User: The target is Virulence protein, from Bacteroidales.

Target sequence: MKREIIHITEDGRIVIPAVHSDKIRMDEAELVGLFNVVAPTLRAAKRRIYKLGILQPFTAEQRIPLKEGYQVVYNLEMIFALAFQINTYPAQQLREYIISRLFQSEKSMVICMMNGNHKSYLKC

Starting nanobody, numbered sequentially along the chain: QVQLQESGGGLVQAGGSLRLSCAASGNTISDFAVGWYRQAPGKEREFVAGIYGGNTYYADSVKGRFTISRDNAKNTVYLQMNSLKPEDTAVYYCAATDTDRGKQYWGQGTQVTVSS

Backbone model:
Amino acid sequence: MKREIIHITEDGRIVIPAVHSDKIRMDEAELVGLFNVVAPTLRAAKRRIYKLGILQPFTAEQRIPLKEGYQVVYNLEMIFALAFQINTYPAQQLREYIISRLFQSEKSMVICMMNGNHKSYLKC
Amino acid sequence: QVQLQESGGGLVQAGGSLRLSCAASGNTISDFAVGWYRQAPGKEREFVAGIYGGNTYYADSVKGRFTISRDNAKNTVYLQMNSLKPEDTAVYYCAATDTDRGKQYWGQGTQVTVSS
Repeated sequence: MKREIIHITEDGRIVIPAVHSDKIRMDEAELVGLFNVVAPTLRAAKRRIYKLGILQPFTAEQRIPLKEGYQVVYNLEMIFALAFQINTYPAQQLREYIISRLFQSEKSMVICMMNGNHKSYLKC
Repeated sequence: QVQLQESGGGLVQAGGSLRLSCAASGNTISDFAVGWYRQAPGKEREFVAGIYGGNTYYADSVKGRFTISRDNAKNTVYLQMNSLKPEDTAVYYCAATDTDRGKQYWGQGTQVTVSS
């Protein structure tokens, strides 16, 4: 399966591919490069996310078979969670981008919450 | 070092039930994130069900039919599969993740075949 990554160009811009979100999968080395950290720092952030129960390994990680062994990749939700756990300039830029995209709408955003069948979400 | 061994797979008619077991040895997995995955021929491995932190999680395709549970005294995680469909035919894998150390362990898989 083809996968896409978020990366930094030589001139310092972050590129988010124009693809469906489920196509974005990044391995540890790619995340190290994106966030400008060392691998132990990335792993510590991942452990914090799992320890807090924000995400779970069985949904955030995927093993992709290689000729010899496996490659572990992380979905977009984990990539964004890491951006909020890591204190680097690329992580800050990614956080600011996410926030700005949400607040470009002319209308209020409605998020449907299916827990408890609450009628306040009728537009869903 | 943890070793995982799946068992309980086999051939079953559509509408039937199977119970898979994932037995761990070498260390306890009571605090690990434990998941069941499946892979059908020609398809990517997909998440089926998981148990972590007192909570259970299910893929939409199995919700209401499959139940994951844990018996810490036996160091074993179970997947009860009811109302089986031919689409459930796959090799089922157990994986356990030590979230404190970032180490993941996989079983060898067990074949489940659902005949129509």

Reply: All structures and binding outcomes here come from computation rather than measurement.

User: Would you expect mutating binder tyrosine 52 to glutamate to loosen its hold on the target?

Reply: Yes, the predicted hold loosens greatly. Tyr52, in the CDR2 loop, lies against target Tyr50 and Phe58 and hydrogen-bonds to the backbone of that Tyr50. With glutamate, no reliable pose emerges. A charged group probably makes a poor substitute for a ring among these aromatic neighbours.

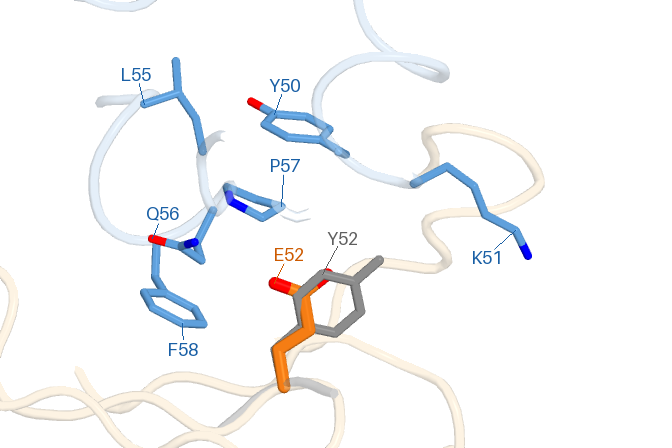
Binder tyrosine 52 to glutamate near target Tyr50 and Phe58, with the old side chain gray, the new one orange and target residues blue. Only one of the repeated predictions is pictured each time, with dashes for its possible hydrogen bonds; the discussion ignores those that don't recur across predictions.

User: If the binder carried tyrosine 52 to leucine, would its predicted binding get stronger?

Reply: No, it is predicted to weaken sharply, again without a dependable pose. Leucine is hydrophobic but lacks tyrosine's flat face and reach, which suggests that greasiness alone is not enough beside target Tyr50 and Phe58.

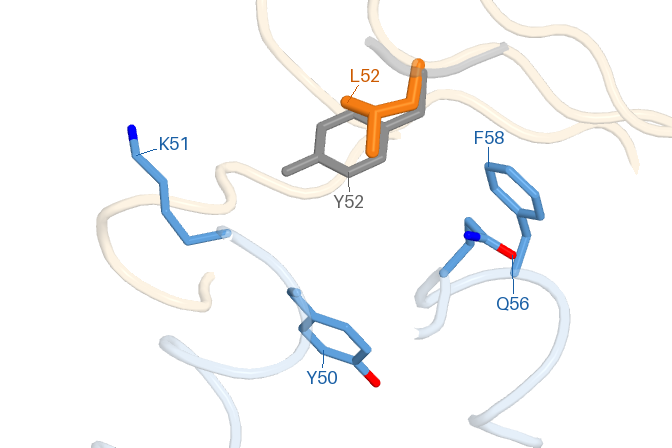
Binder tyrosine 52 to leucine, with target Tyr50, Lys51, Gln56 and Phe58.

User: I'm considering the tyrosine 52 to phenylalanine mutant. Is it expected to bind better or worse than the incumbent?

Reply: Neither, predicted binding is about the same, so the starting design remains the incumbent. Phenylalanine keeps the packing against target Tyr50 and Phe58, although the hydrogen bond disappears and binder Thr99 leaves target Pro57. The ring appears to matter more than the hydroxyl.

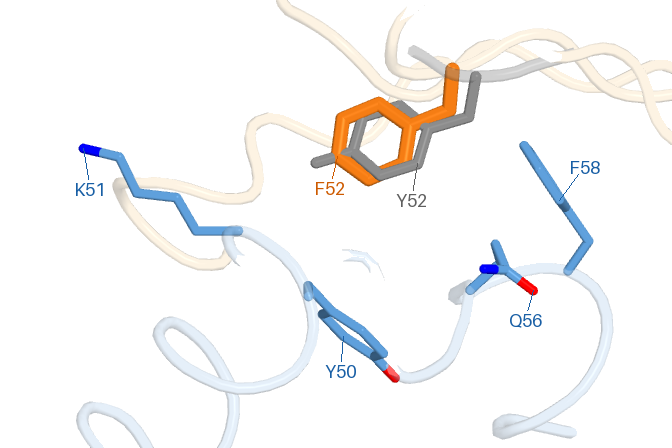
Binder tyrosine 52 to phenylalanine, beside target Tyr50 and Phe58.

User: Does binder valine 34 to proline impair modelled binding?

Reply: Yes, modelled binding is severely impaired. Val34, in CDR1, only grazes target Phe58, yet the mutant cannot be placed with confidence. So slight a contact does not explain the loss. Proline removes a backbone NH and restricts the chain, so it may disturb the nanobody's own fold.

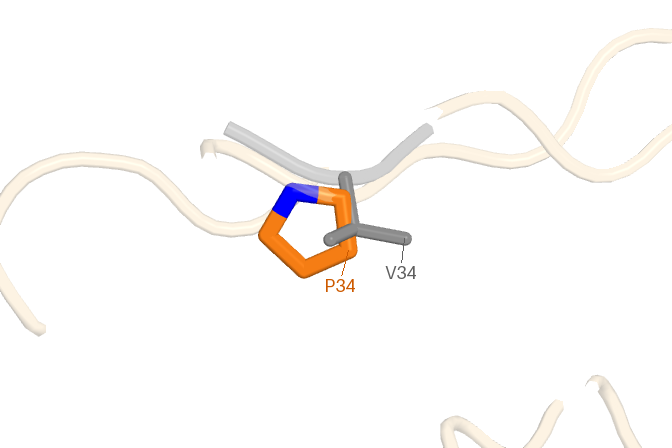
Binder valine 34 to proline, with no target residue near enough to draw.

User: How does binder glycine 35 to proline stack up against the incumbent?

Reply: Far behind it on predicted binding. Gly35 just brushes target Phe58, and proline leaves no trustworthy pose. Its ring could strain the backbone or take up room that the target's ring needs.

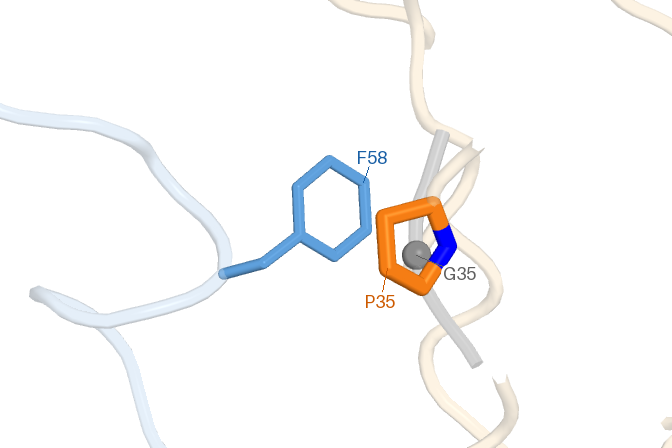
Binder glycine 35 to proline, next to target Phe58.

User: Does binder threonine 99 to leucine improve predicted binding?

Reply: Yes, the predicted gain is large, and this mutant becomes the incumbent. Leu99, in CDR3, rests on target Tyr50 and Pro57 as threonine does, and its backbone adds a hydrogen bond to target Lys46. A larger, nonpolar side chain plausibly suits those two rings better.

The pose also shifts. Binder Tyr52 reaches target Pro57, binder Asp100 forms a salt bridge with target Arg47, and the backbone of binder Gly102 hydrogen-bonds to target Arg63. In exchange, binder Tyr37 leaves target Phe58, binder Thr97 leaves target Pro57, and binder Tyr52 loses its hydrogen bond. The benefit may come from this whole rearrangement.

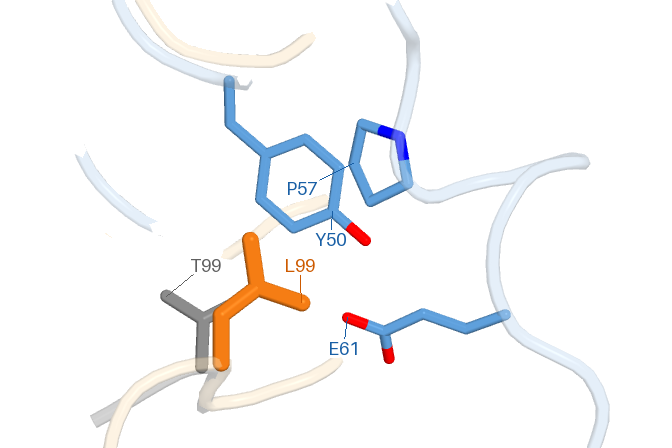
Binder threonine 99 to leucine, with target Tyr50, Pro57 and Glu61.

User: Would you expect binder valine 34 to glutamate, together with aspartate 100 to tryptophan, to loosen the hold?

Reply: Yes, the computed hold is much looser, with no reliable pose. Tryptophan cannot keep the salt bridge to target Arg47, while glutamate puts a charge at a position that hardly meets the target and may face the binder's core. Either mutation, or both, could be responsible.

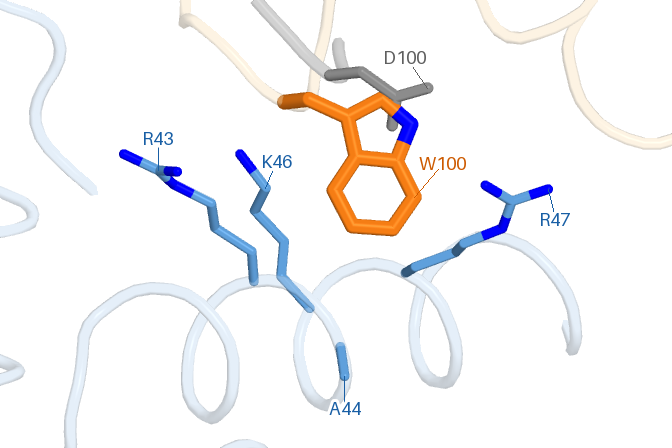
Binder aspartate 100 to tryptophan, near target Arg43, Lys46 and Arg47.

User: If the binder carried tyrosine 57 to histidine, would modelled binding get stronger?

Reply: Yes, it is predicted to strengthen, and His57 joins Leu99 in the incumbent. The smaller, polar ring in CDR2 keeps tyrosine's contacts with target Gln56 and Phe58 and adds target Thr59. Binder Tyr52 now meets target Lys51, and binder Asn55 hydrogen-bonds to the backbone of target Tyr50, so the loop may be settling more snugly.

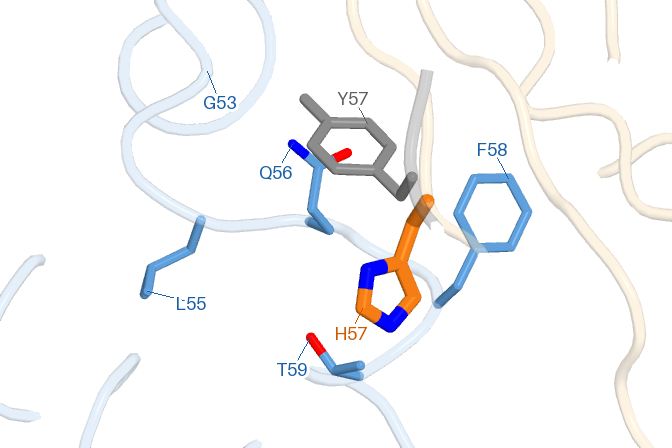
Binder tyrosine 57 to histidine, beside target Gln56, Phe58 and Thr59.

User: I'm deciding whether to order tyrosine 52 to leucine on this binder. Is it predicted to bind better or worse than the incumbent?

Reply: Much worse, as predicted binding drops steeply. Tyr52 spans target Tyr50, Lys51 and Pro57, whereas leucine retains only Tyr50. Binder Asn55 loses its hydrogen bonds to the target backbone, and binder Leu99 loses its bond to target Lys46. The ring seems to support contacts beyond its own.

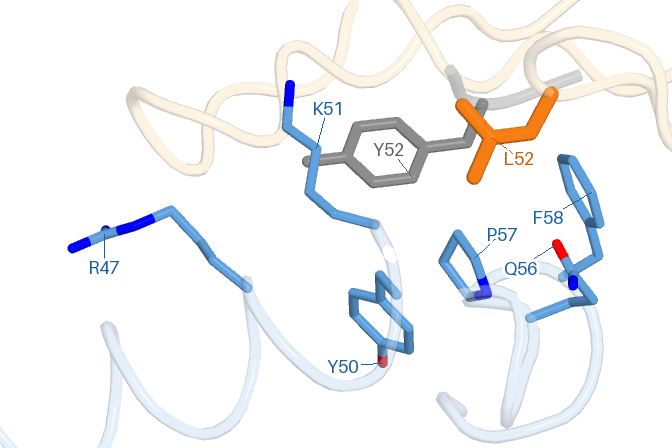
Binder tyrosine 52 to leucine, among target Tyr50, Lys51 and Pro57.

User: Does binder tyrosine 52 to serine impair computed binding?

Reply: Yes, computed binding is impaired, though less than with leucine. The pose shifts, and serine touches target Phe58 in place of tyrosine's partners. Binder Asn55 loses its bonds to the target backbone and binder His57 leaves target Thr59. Meanwhile, binder Tyr37, Phe47 and Thr97 pick up target Phe58, Thr59 and Pro57 respectively, which may partly compensate.

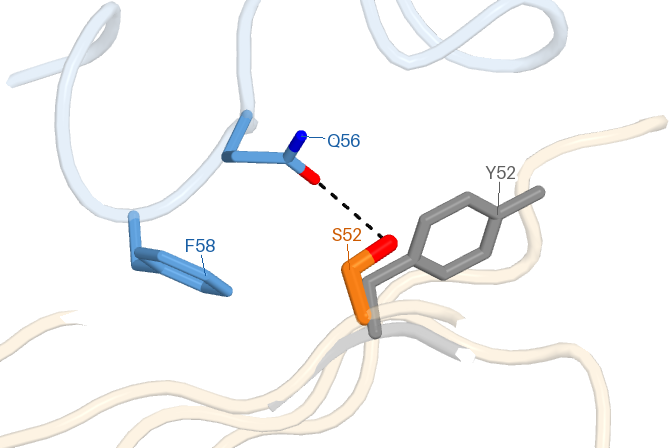
Binder tyrosine 52 to serine, with target Gln56 and Phe58.

User: How does binder glycine 50 to lysine compare with the incumbent?

Reply: It falls far behind on predicted binding. Binder Gly50, in CDR2, makes only glancing contact with target Phe58, and lysine gives no convincing pose. A long, charged side chain may simply have nowhere to go.

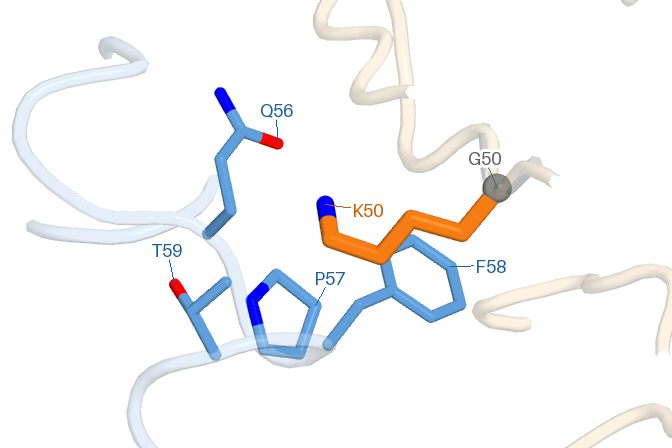
Binder glycine 50 to lysine, near target Gln56, Pro57, Phe58 and Thr59.

User: Does binder glycine 50 to serine improve modelled binding?

Reply: No, it makes modelled binding much worse. Serine skims target Gln56 instead of Phe58, and binder His57 loses target Thr59. These small changes hardly account for such a drop. The site may need glycine's lack of bulk or its backbone freedom.

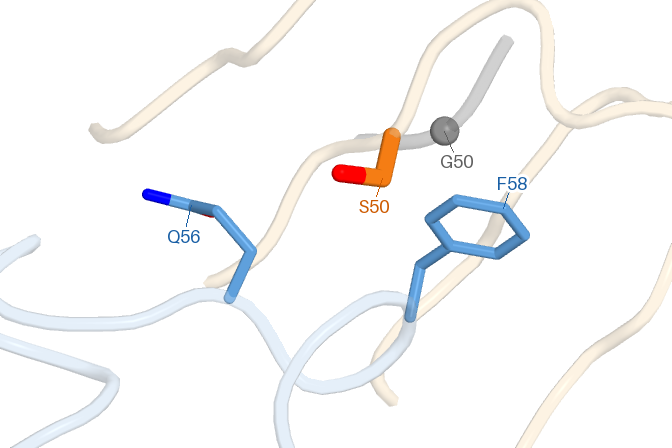
Binder glycine 50 to serine, beside target Gln56 and Phe58.

User: Would you expect binder glycine 102 to proline to loosen the hold?

Reply: No, the predicted hold is essentially unchanged, and the incumbent keeps Gly102. That glycine's backbone hydrogen-bonds to target Arg63 and Tyr70. Proline preserves the first bond and replaces the second with packing. Binder Asp98 gains a salt bridge to target Arg47 and binder Asp100 meets target Arg43, but these extra contacts bring no net advantage.

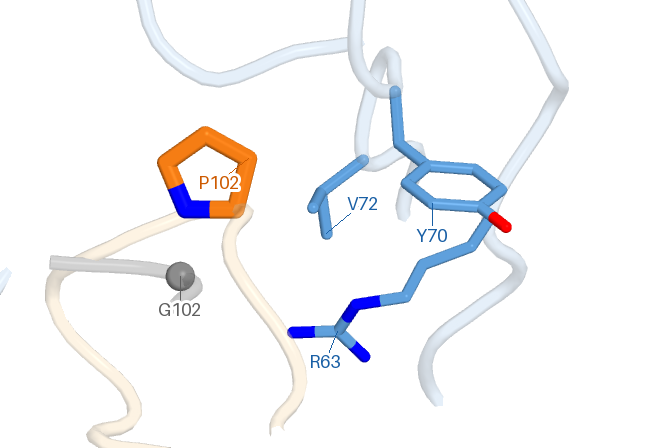
Binder glycine 102 to proline, with target Arg63, Tyr70 and Val72.

User: If the binder carried aspartate 100 to glutamine, would predicted binding get stronger?

Reply: No, it is expected to weaken greatly. The salt bridge to target Arg47 is gone, and the binder adopts a different pose, with glutamine faintly touching target Ile54, Phe84 and Gln85. The negative charge probably helps anchor CDR3 against the target's basic helix.

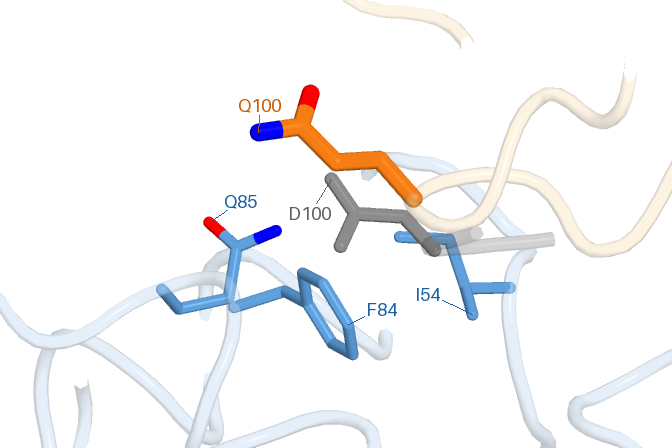
Binder aspartate 100 to glutamine, near target Ile54, Phe84 and Gln85.

User: I'm weighing binder glycine 102 to leucine. Should I expect better or worse binding than the incumbent's?

Reply: Worse, since predicted binding drops. The pose shifts, and leucine lies against target Arg43, Arg47 and Tyr50, giving up glycine's backbone bonds. Binder Tyr52 trades target Tyr50, Lys51 and Pro57 for Gln56. New packing by binder Tyr37 and Phe47 apparently cannot make up for this. Unlike proline, leucine seems to draw the loop away from target Arg63.

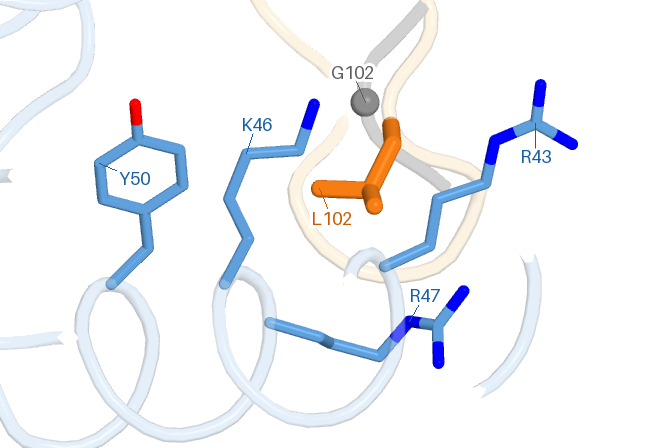
Binder glycine 102 to leucine, among target Arg43, Arg47 and Tyr50.

User: Does binder glycine 50 to glutamine impair predicted binding?

Reply: Yes, predicted binding suffers badly. Glycine's light touch on target Phe58 gives way to a complex with no dependable pose. Lysine, serine and glutamine differ in size and charge yet all fare poorly, suggesting that a side chain is itself the problem.

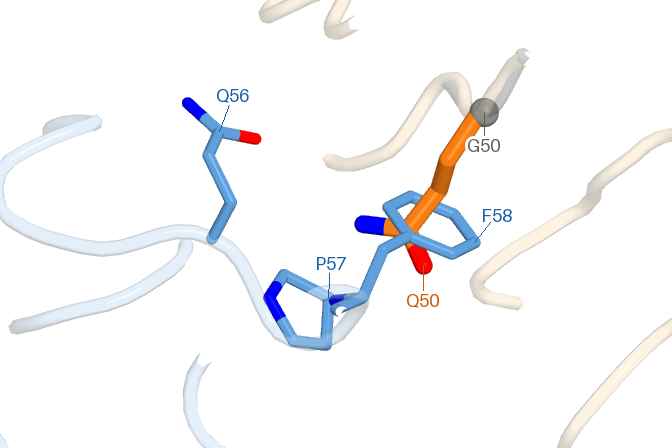
Binder glycine 50 to glutamine, with target Gln56, Pro57 and Phe58.

User: How does binder glycine 53 to aspartate, combined with glycine 54 to arginine, stack up against the incumbent?

Reply: Ahead of it on predicted binding, so both mutations are kept. Neither glycine has a consistent target contact. Asp53 now rests against target Lys51, where opposite charges may help, while Arg54 finds no steady partner. Binder Tyr52 gains a hydrogen bond to target Arg47, and binder Asp100 contacts target Arg43. Because the mutations arrive together, neither can take the credit alone.

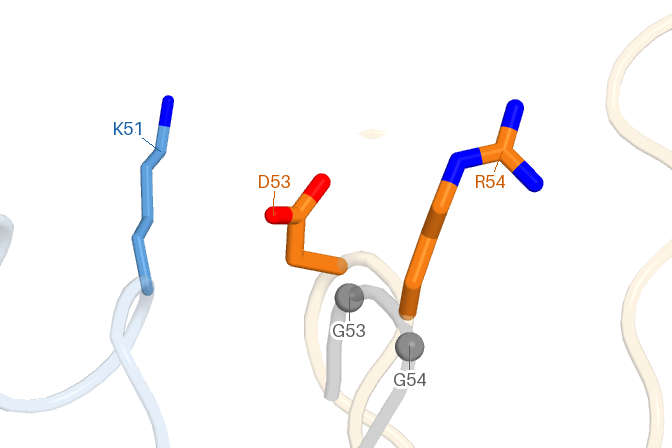
Binder glycine 53 to aspartate and glycine 54 to arginine, with target Lys51.

User: Which design is best overall?

Reply: The one combining threonine 99 to leucine, tyrosine 57 to histidine, glycine 53 to aspartate and glycine 54 to arginine. It is predicted to bind far better than the starting nanobody, with a confidently modelled interface.

Final sequence: QVQLQESGGGLVQAGGSLRLSCAASGNTISDFAVGWYRQAPGKEREFVAGIYDRNTHYADSVKGRFTISRDNAKNTVYLQMNSLKPEDTAVYYCAATDLDRGKQYWGQGTQVTVSS

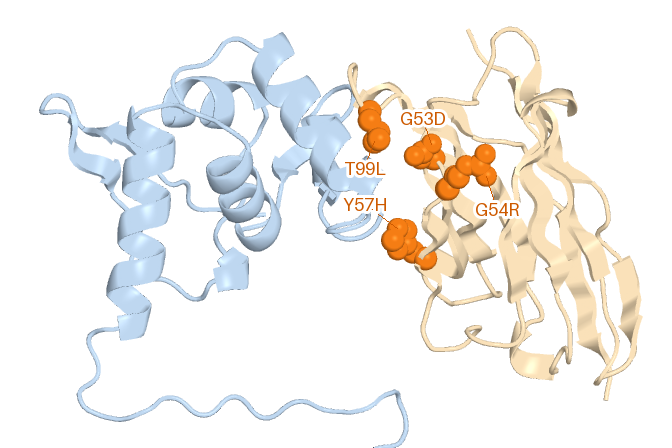
The final complex, with the target pale blue, the binder pale orange and side chains that differ from the start as orange spheres.

User: What does this target want from a binder?

Reply: The predictions favor nonpolar cover for target Tyr50, Pro57 and Phe58. An aromatic ring at binder position 52 and leucine at 99 share the first two, while binder Ala33 and Phe47 meet the third.

Around that patch, they favor complementary charge and hydrogen bonds. Binder Asp100 pairs with target Arg47, binder Asn55 bonds to the backbone of target Tyr50 and Lys51, and binder His57 sits against target Gln56. Glycine or proline at binder position 102 keeps a backbone bond to target Arg63. Binder Asp53 and Arg54 are supported only as a pair.

In the binder, the predictions argue against removing the ring at 52, neutralizing 100, placing leucine at 102, introducing proline at 34 or 35, or replacing Gly50. Those last three positions scarcely touch the target, yet they appear best left as they are.